Designing a minibinder against a Micromonospora DUF4304 protein

The surface we are looking at belongs to a DUF4304 domain-containing protein from Micromonospora. The binder covers several strands, the loops around them and part of a helix. Aromatic rings lie exposed here among charged side chains, many of them arginines. Every structure you will meet, and every gain or loss in binding, comes from computation and not from experiment.

Here is the target: MNRLHRDVLAPIGFERHGNSCTRTDNGLLREMRFYTPRWGDPATKGIQVFLSVRIMGLPEPLVEFRREALWTHLEPIRQLDEYPRPASEEPLPTELVDDVAGPGVAFLRHAVELQGFSRWAAEVHAQQGSWGPFRQVYPGGTAPLQAAAFAAAVAGDKALAHRIARAVITQEENPREVRDFRSELERVAP

And here is our starting design, a helical minibinder of 86 residues: GIEYDDDDLFSLYKNIQPYLPSRYSRREMIEAVREAAKEGAAAAKERLIEILEEGPNSEKVQQFIRVIESFSDDEISRFLEVAEEH

In silico complex, binder last:
Amino acid sequence: MNRLHRDVLAPIGFERHGNSCTRTDNGLLREMRFYTPRWGDPATKGIQVFLSVRIMGLPEPLVEFRREALWTHLEPIRQLDEYPRPASEEPLPTELVDDVAGPGVAFLRHAVELQGFSRWAAEVHAQQGSWGPFRQVYPGGTAPLQAAAFAAAVAGDKALAHRIARAVITQEENPREVRDFRSELERVAP
Amino acid sequence: GIEYDDDDLFSLYKNIQPYLPSRYSRREMIEAVREAAKEGAAAAKERLIEILEEGPNSEKVQQFIRVIESFSDDEISRFLEVAEEH
């Protein structure tokens, strides 16, 4: 999607690498990835847009890849499975351009830095995965609250990280998840 | 033959996440499929399909199952690698 990068994302500092546009700042990796699935029924071909914001600075790897991100798909805000794919040389769909430039960018830029990410992830948890026009931000369950704890820890706010961790442990019913979360958080904020 | 590249497998992995049964985390799905893969690629594909069948029955789930049924032995292995990276 060279035109979306050139006209929308490059002016706000995103760099393109293949079908992915990224910007790293203030401890966060922000990604918009464009995808034209070739799998499945040819009648379902279209454009999907993946949005993610990830915490930088975590030790790798984490169990469950919980380092780390809130992510979502853009197209469901219009109740679409996929945006229409234009024929070669045709303009991009107005809906795709508007959604990329509006709510897509808003999702990627909402958290300015790590403490803002921590508050945002806790809010997503409190709203059971919804945020703004996005009905489902992933991952589900306690994972956004876990990400909030990690962001606070990487930011150096151990008191906040500890407070959030108590909430995770209270709410998470899977003892394996609790064990893994405690172990992984200890590596980040001993 | 190989029909899907790593970007296709990434898209599939992300698209199935909303349809996994509530008792499966991504970690638990990956571990269950990898355990089945010790018995071979066919067992791995069957296990992944079984997991999706425990979740909501929808046209999209059936589409994903058809794609997974068509995987070569190499594609199921690469799917697991992509899932572990993301």

Each variant makes a mutation in the binder and is compared with the baseline, the best design up to that point.

Variant 1. We begin in the first helix with alanine in place of Ser11, which is predicted to destabilize the complex. The serine rests against target Tyr35 and hydrogen bonds to target Trp39 and Gln48. Alanine has no hydroxyl, and the variant cannot be placed reliably on the target. In this starting sequence, at least, those bonds may help position the helix.

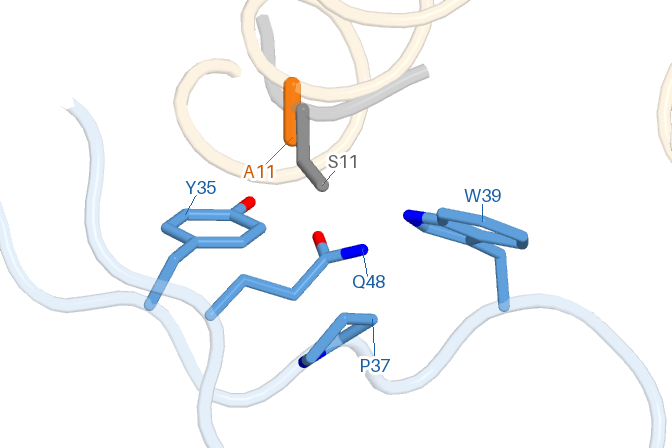
Alanine (orange) in place of Ser11 (gray), overlaid on the baseline pose, with target Tyr35, Trp39 and Gln48 in blue. Dashes in these pictures mark polar contacts in a single prediction; the text follows the consensus of the predictions, so the two can differ.

Variant 2. Glutamate in place of Asp8 is computed to be unfavorable. The aspartate, early in the first helix, lies against target Arg38 and forms a salt bridge with it. With glutamate, the binder's position becomes uncertain. Since the charge is the same, the likely trouble is the extra methylene, which would shift the carboxylate relative to its partner.

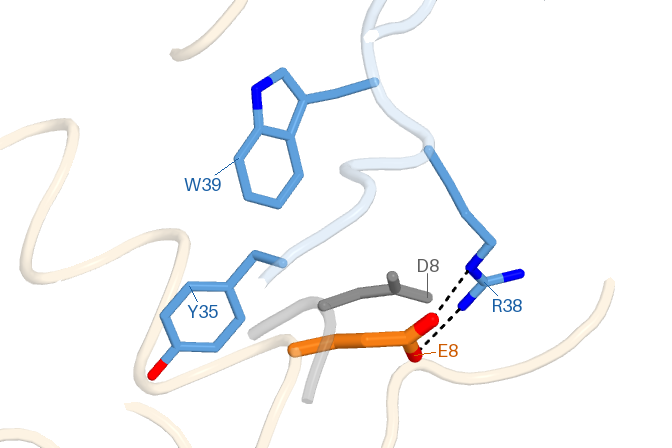
Glutamate in place of Asp8, beside target Tyr35, Arg38 and Trp39.

Variant 3. Farther along that helix, leucine in place of Asn15 is predicted to destabilize the complex. Asparagine touches target Trp39 and hydrogen bonds to target Gln48, whereas the leucine variant has no dependable binding mode. Leucine is of broadly similar size and could suit a tryptophan neighbor, so the missing amide is the more plausible cause.

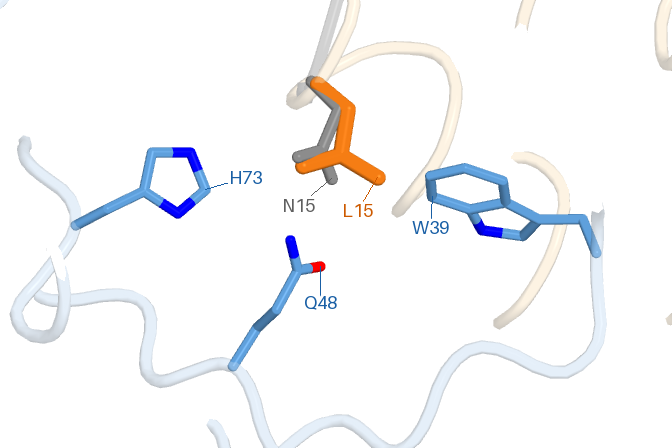
Leucine in place of Asn15, overlaid on the baseline pose near target Trp39, Gln48 and His73.

Variant 4. With valine in place of Phe10, the computed effect is strongly unfavorable. This first-helix ring lies against target Arg33, and an aromatic face is a good partner for the flat, charged end of an arginine. Valine is short, branched and less comfortable in a helix. Lost reach or a less stable helix could explain why no clear docking emerges.

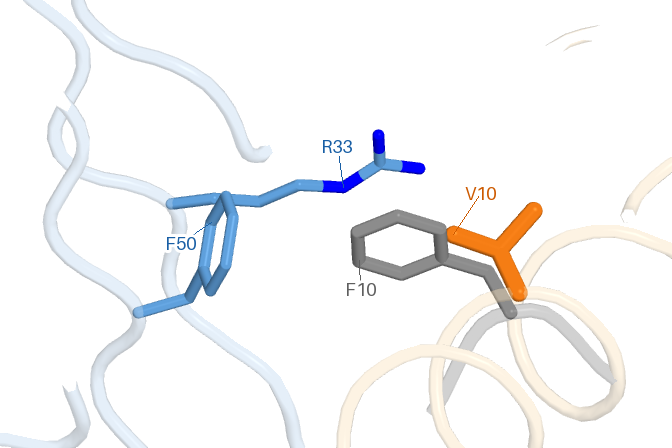
Valine in place of Phe10, overlaid on the baseline pose with target Arg33 and Phe50.

Variant 5. Glycine in place of Lys14 is predicted to stabilize the complex. The lysine extends from the first helix onto target Phe50 and Trp71, while glycine only grazes target Trp71 and His73. Elsewhere, binder Asp8 gains a backbone hydrogen bond with target Trp39. The local contacts do not explain the gain, and glycine usually costs a helix some stability. Perhaps removing a long, charged side chain lets the helix settle better over these aromatic strands. Gly14 joins the baseline.

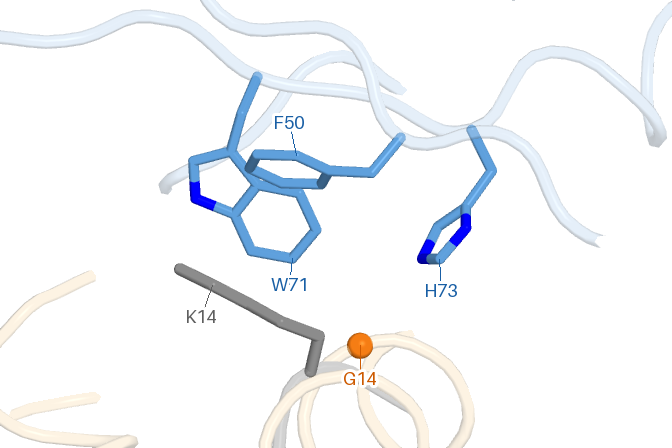
Glycine in place of Lys14, facing target Phe50, Trp71 and His73.

Variant 6. Next comes tyrosine in place of Leu12, computed to be highly unfavorable. In the baseline, this first-helix leucine gives target Trp39 a nonpolar surface to lean on. With tyrosine we no longer have a trustworthy picture of the complex. The longer, rigid side chain and its polar tip may simply not fit beside that loop.

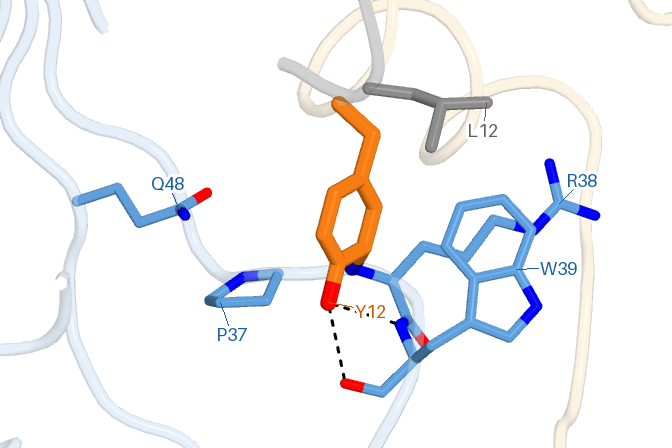
Tyrosine in place of Leu12, near target Pro37, Arg38, Trp39 and Gln48.

Variant 7. Moving to the second helix, lysine in place of Glu31 is predicted to destabilize the complex severely. The glutamate makes a salt bridge with Arg176 on the target's helix. Reversing the charge would turn that attraction into repulsion, which probably explains why the variant finds no well-defined position.

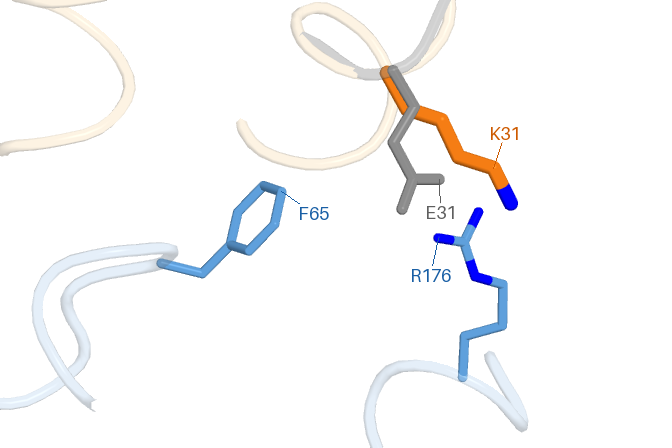
Lysine in place of Glu31, overlaid on the baseline pose with target Phe65 and Arg176.

Variant 8. Tyrosine in place of Asp8 is computed to be very unfavorable. By now the aspartate has both its packing and salt bridge with target Arg38 and its backbone hydrogen bond with target Trp39. Tyrosine removes the charge, adds bulk and leaves the docking in doubt. Taken with the glutamate result, this suggests that the site prefers a side chain that is both acidic and short.

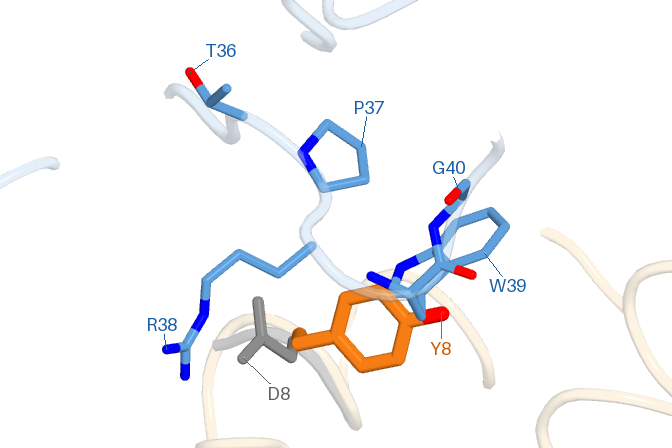
Tyrosine in place of Asp8, overlaid on the baseline pose along target Thr36 through Gly40.

Variant 9. For arginine in place of Ile30, the prediction is a large destabilization. Isoleucine sits on the second helix against Phe65 in a target loop, an ordinary hydrophobic pairing. The arginine variant is too uncertainly placed for us to read its contacts. Presumably a long, charged side chain is hard to accommodate where a compact, nonpolar one meets the ring.

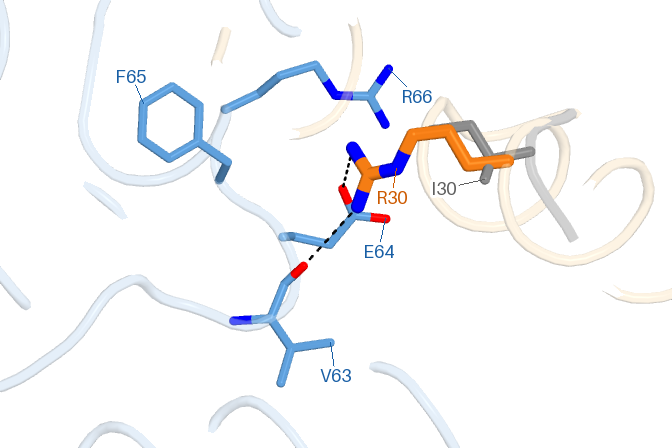
Arginine in place of Ile30, beside target Val63, Glu64, Phe65 and Arg66.

Variant 10. Back in the first helix, threonine in place of Pro18 is computed to be unfavorable. Proline only brushes target Tyr138 in this baseline, and threonine makes an equally faint contact with target His73. That exchange explains little. Proline's constrained backbone may help shape this end of the helix.

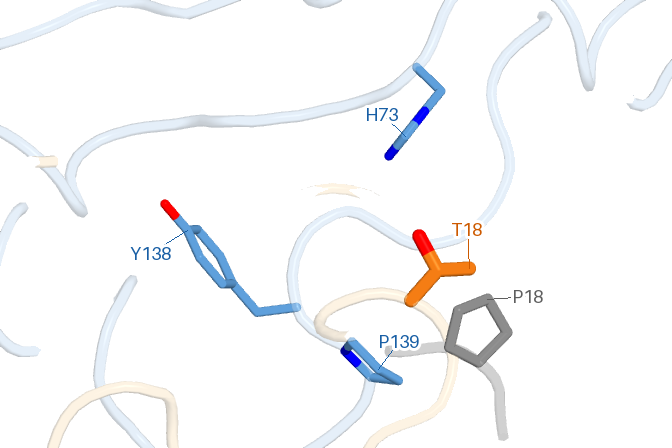
Threonine in place of Pro18, with target His73, Tyr138 and Pro139.

Variant 11. In the fifth helix, alanine in place of Glu84 is predicted to stabilize the complex greatly. The glutamate skims target Glu64, Phe65 and Arg66. Alanine nestles against the first two, and its backbone hydrogen bonds to the backbone of target Arg66. Binder Arg34 also gains a salt bridge with target Glu64. A reasonable reading is that a small, neutral side chain relieves repulsion from that target glutamate and lets the two main chains approach. We carry Ala84 forward with Gly14.

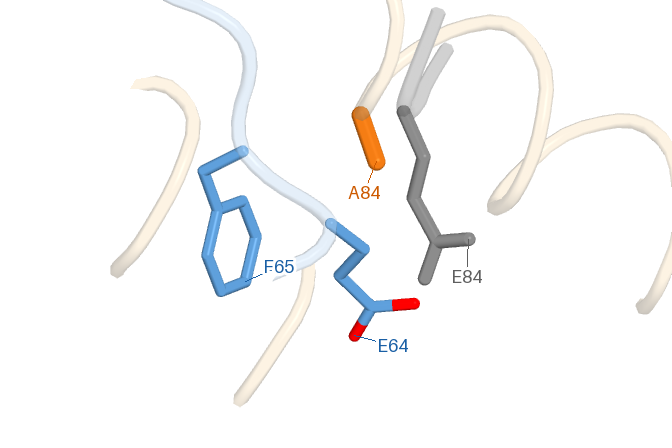
Alanine in place of Glu84, next to target Glu64 and Phe65.

Variant 12. Valine in place of Pro18 is computed to be strongly unfavorable. Proline's light touch on target Tyr138 disappears, and valine finds no consistent partner. Far along the chain, binder Ala84 loses its backbone bond to target Arg66. Both replacements for this proline branch close to the backbone and both do worse, which is consistent with an effect on the binder's shape or seating.

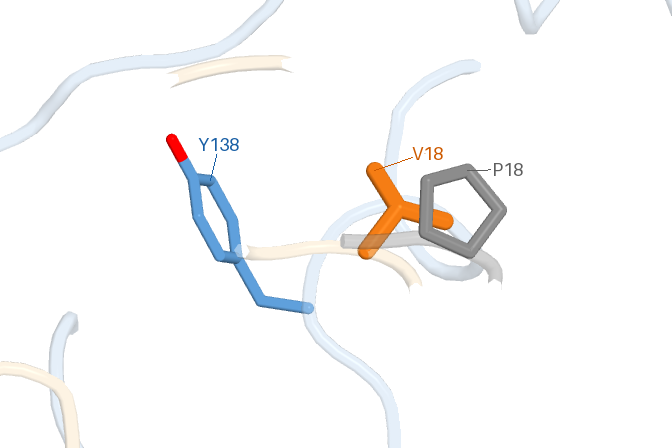
Valine in place of Pro18, shown with target Tyr138.

Variant 13. With glutamine in place of Glu31, the complex is predicted to be much less stable. The salt bridge to target Arg176 dwindles to a glancing contact. Binder Arg26 loses its hydrogen bond to the backbone of target Arg66, and binder Arg27 no longer lies against target Arg176. Arg27 also leaves the like-charged target Arg67, and binder Pro18 gains packing with target Tyr138, but evidently these do not compensate. Glutamine keeps roughly the shape of glutamate, so this result, like the lysine one, points to the negative charge.

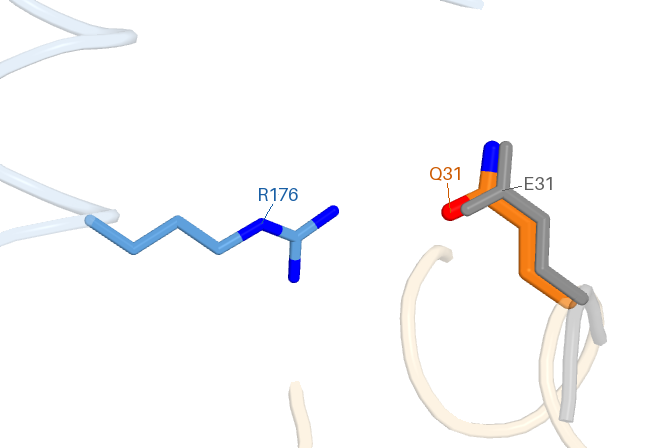
Glutamine in place of Glu31 near target Arg176, with the baseline binder overlaid on the variant's pose.

Variant 14. We return to alanine in place of Ser11, and against the present baseline it is computed to be favorable. Here the serine touches target Tyr35 and hydrogen bonds to target Gln48, without its original bond to target Trp39. Alanine gives up the remaining bond but stays against the tyrosine. Binder Asp8 gains packing and a hydrogen bond with target Tyr35, while binder Phe10 leaves that ring and binder Phe64 leaves target Trp39. Remember that this same mutation is unfavorable in the starting design. With Gly14 and Ala84 present, the helix may sit so that the hydroxyl matters less, though we cannot say which of them is responsible. Ala11 enters the baseline.

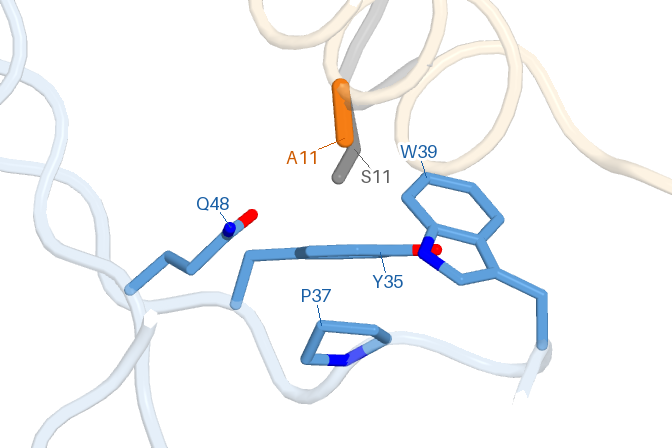
Alanine in place of Ser11, among target Tyr35, Pro37, Trp39 and Gln48.

Variant 15. Asparagine in place of Arg27 is predicted to destabilize the complex sharply. From the second helix, the arginine lies against target Phe65, Arg176 and Glu177 and forms salt bridges with target Glu177 and Asp180. It also sits near the positive charges of target Arg176 and Arg179. Asparagine, short and neutral, yields no convincing arrangement on the target. The bridges and packing appear to be worth much more than any relief from repulsion.

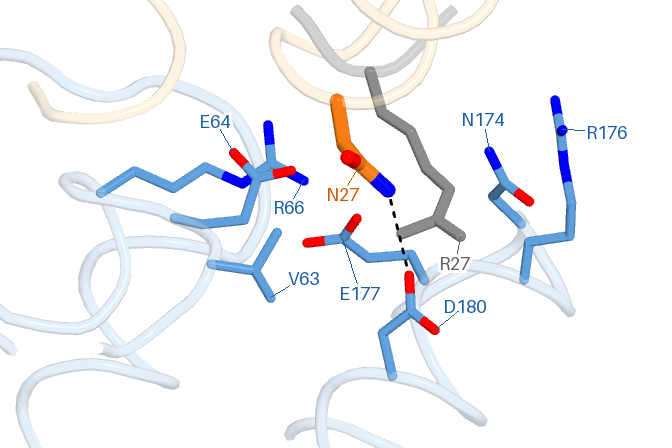
Asparagine in place of Arg27, with target Glu64, Arg66, Arg176, Glu177 and Asp180.

Variant 16. Tyrosine in place of Glu85, in the fifth helix, is computed to be essentially neutral. The glutamate rests on target Arg66, and tyrosine reaches target Glu64 as well. Binder Arg26 gains a hydrogen bond to the backbone of target Phe65, and binder His86 meets target Phe50. However, target Trp71 loses its packing with binder Phe10 and Tyr13 and its backbone hydrogen bond with binder His86. The gains and losses seem to cancel, and the baseline keeps Glu85.

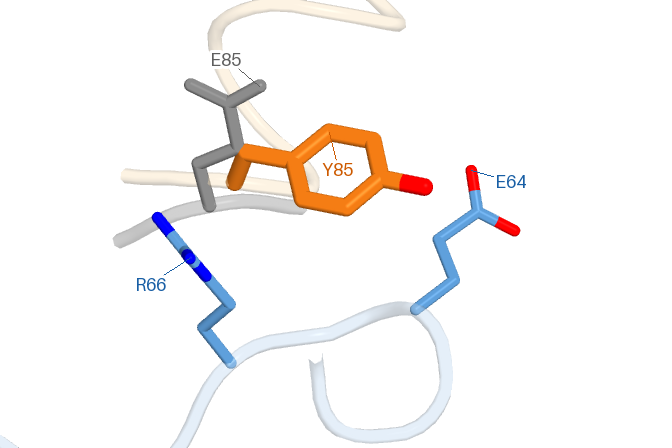
Tyrosine in place of Glu85, beside target Glu64 and Arg66.

The best design overall is therefore variant 14, with alanine in place of Ser11, glycine in place of Lys14 and alanine in place of Glu84. Its interface is modelled with confidence, and its complex is predicted to be far more stable than the starting one.

Here is its sequence: GIEYDDDDLFALYGNIQPYLPSRYSRREMIEAVREAAKEGAAAAKERLIEILEEGPNSEKVQQFIRVIESFSDDEISRFLEVAAEH

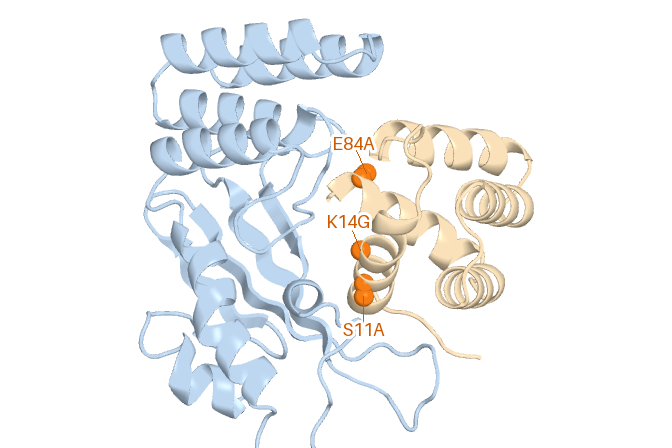
The whole final complex, with the target in pale blue, the binder in pale orange and the mutated positions as orange spheres.

So what does this target want from a binder? Along the first helix, the predictions favor a short acid at position 8 for target Arg38 and an aromatic ring at 10, which in the final design lies on target Phe50 and Trp71. They favor leucine at 12 for target Trp39, an amide at 15 for target Gln48, and proline at 18. On the second helix, they favor arginine at 27 for target Glu177 and Asp180, a nonpolar side chain at 30 for target Phe65, and a negative charge at 31 for target Arg176.

Elsewhere, the predictions favor small residues: alanine at binder position 84 above all, glycine at 14 and, with those two present, alanine at 11. They argue against removing the charges at 27 and 31, enlarging the side chains at 8 and 12, shrinking the one at 10, or putting arginine at 30. And as position 11 shows, a mutation computed to be unfavorable can deserve another look once the rest of the interface has changed.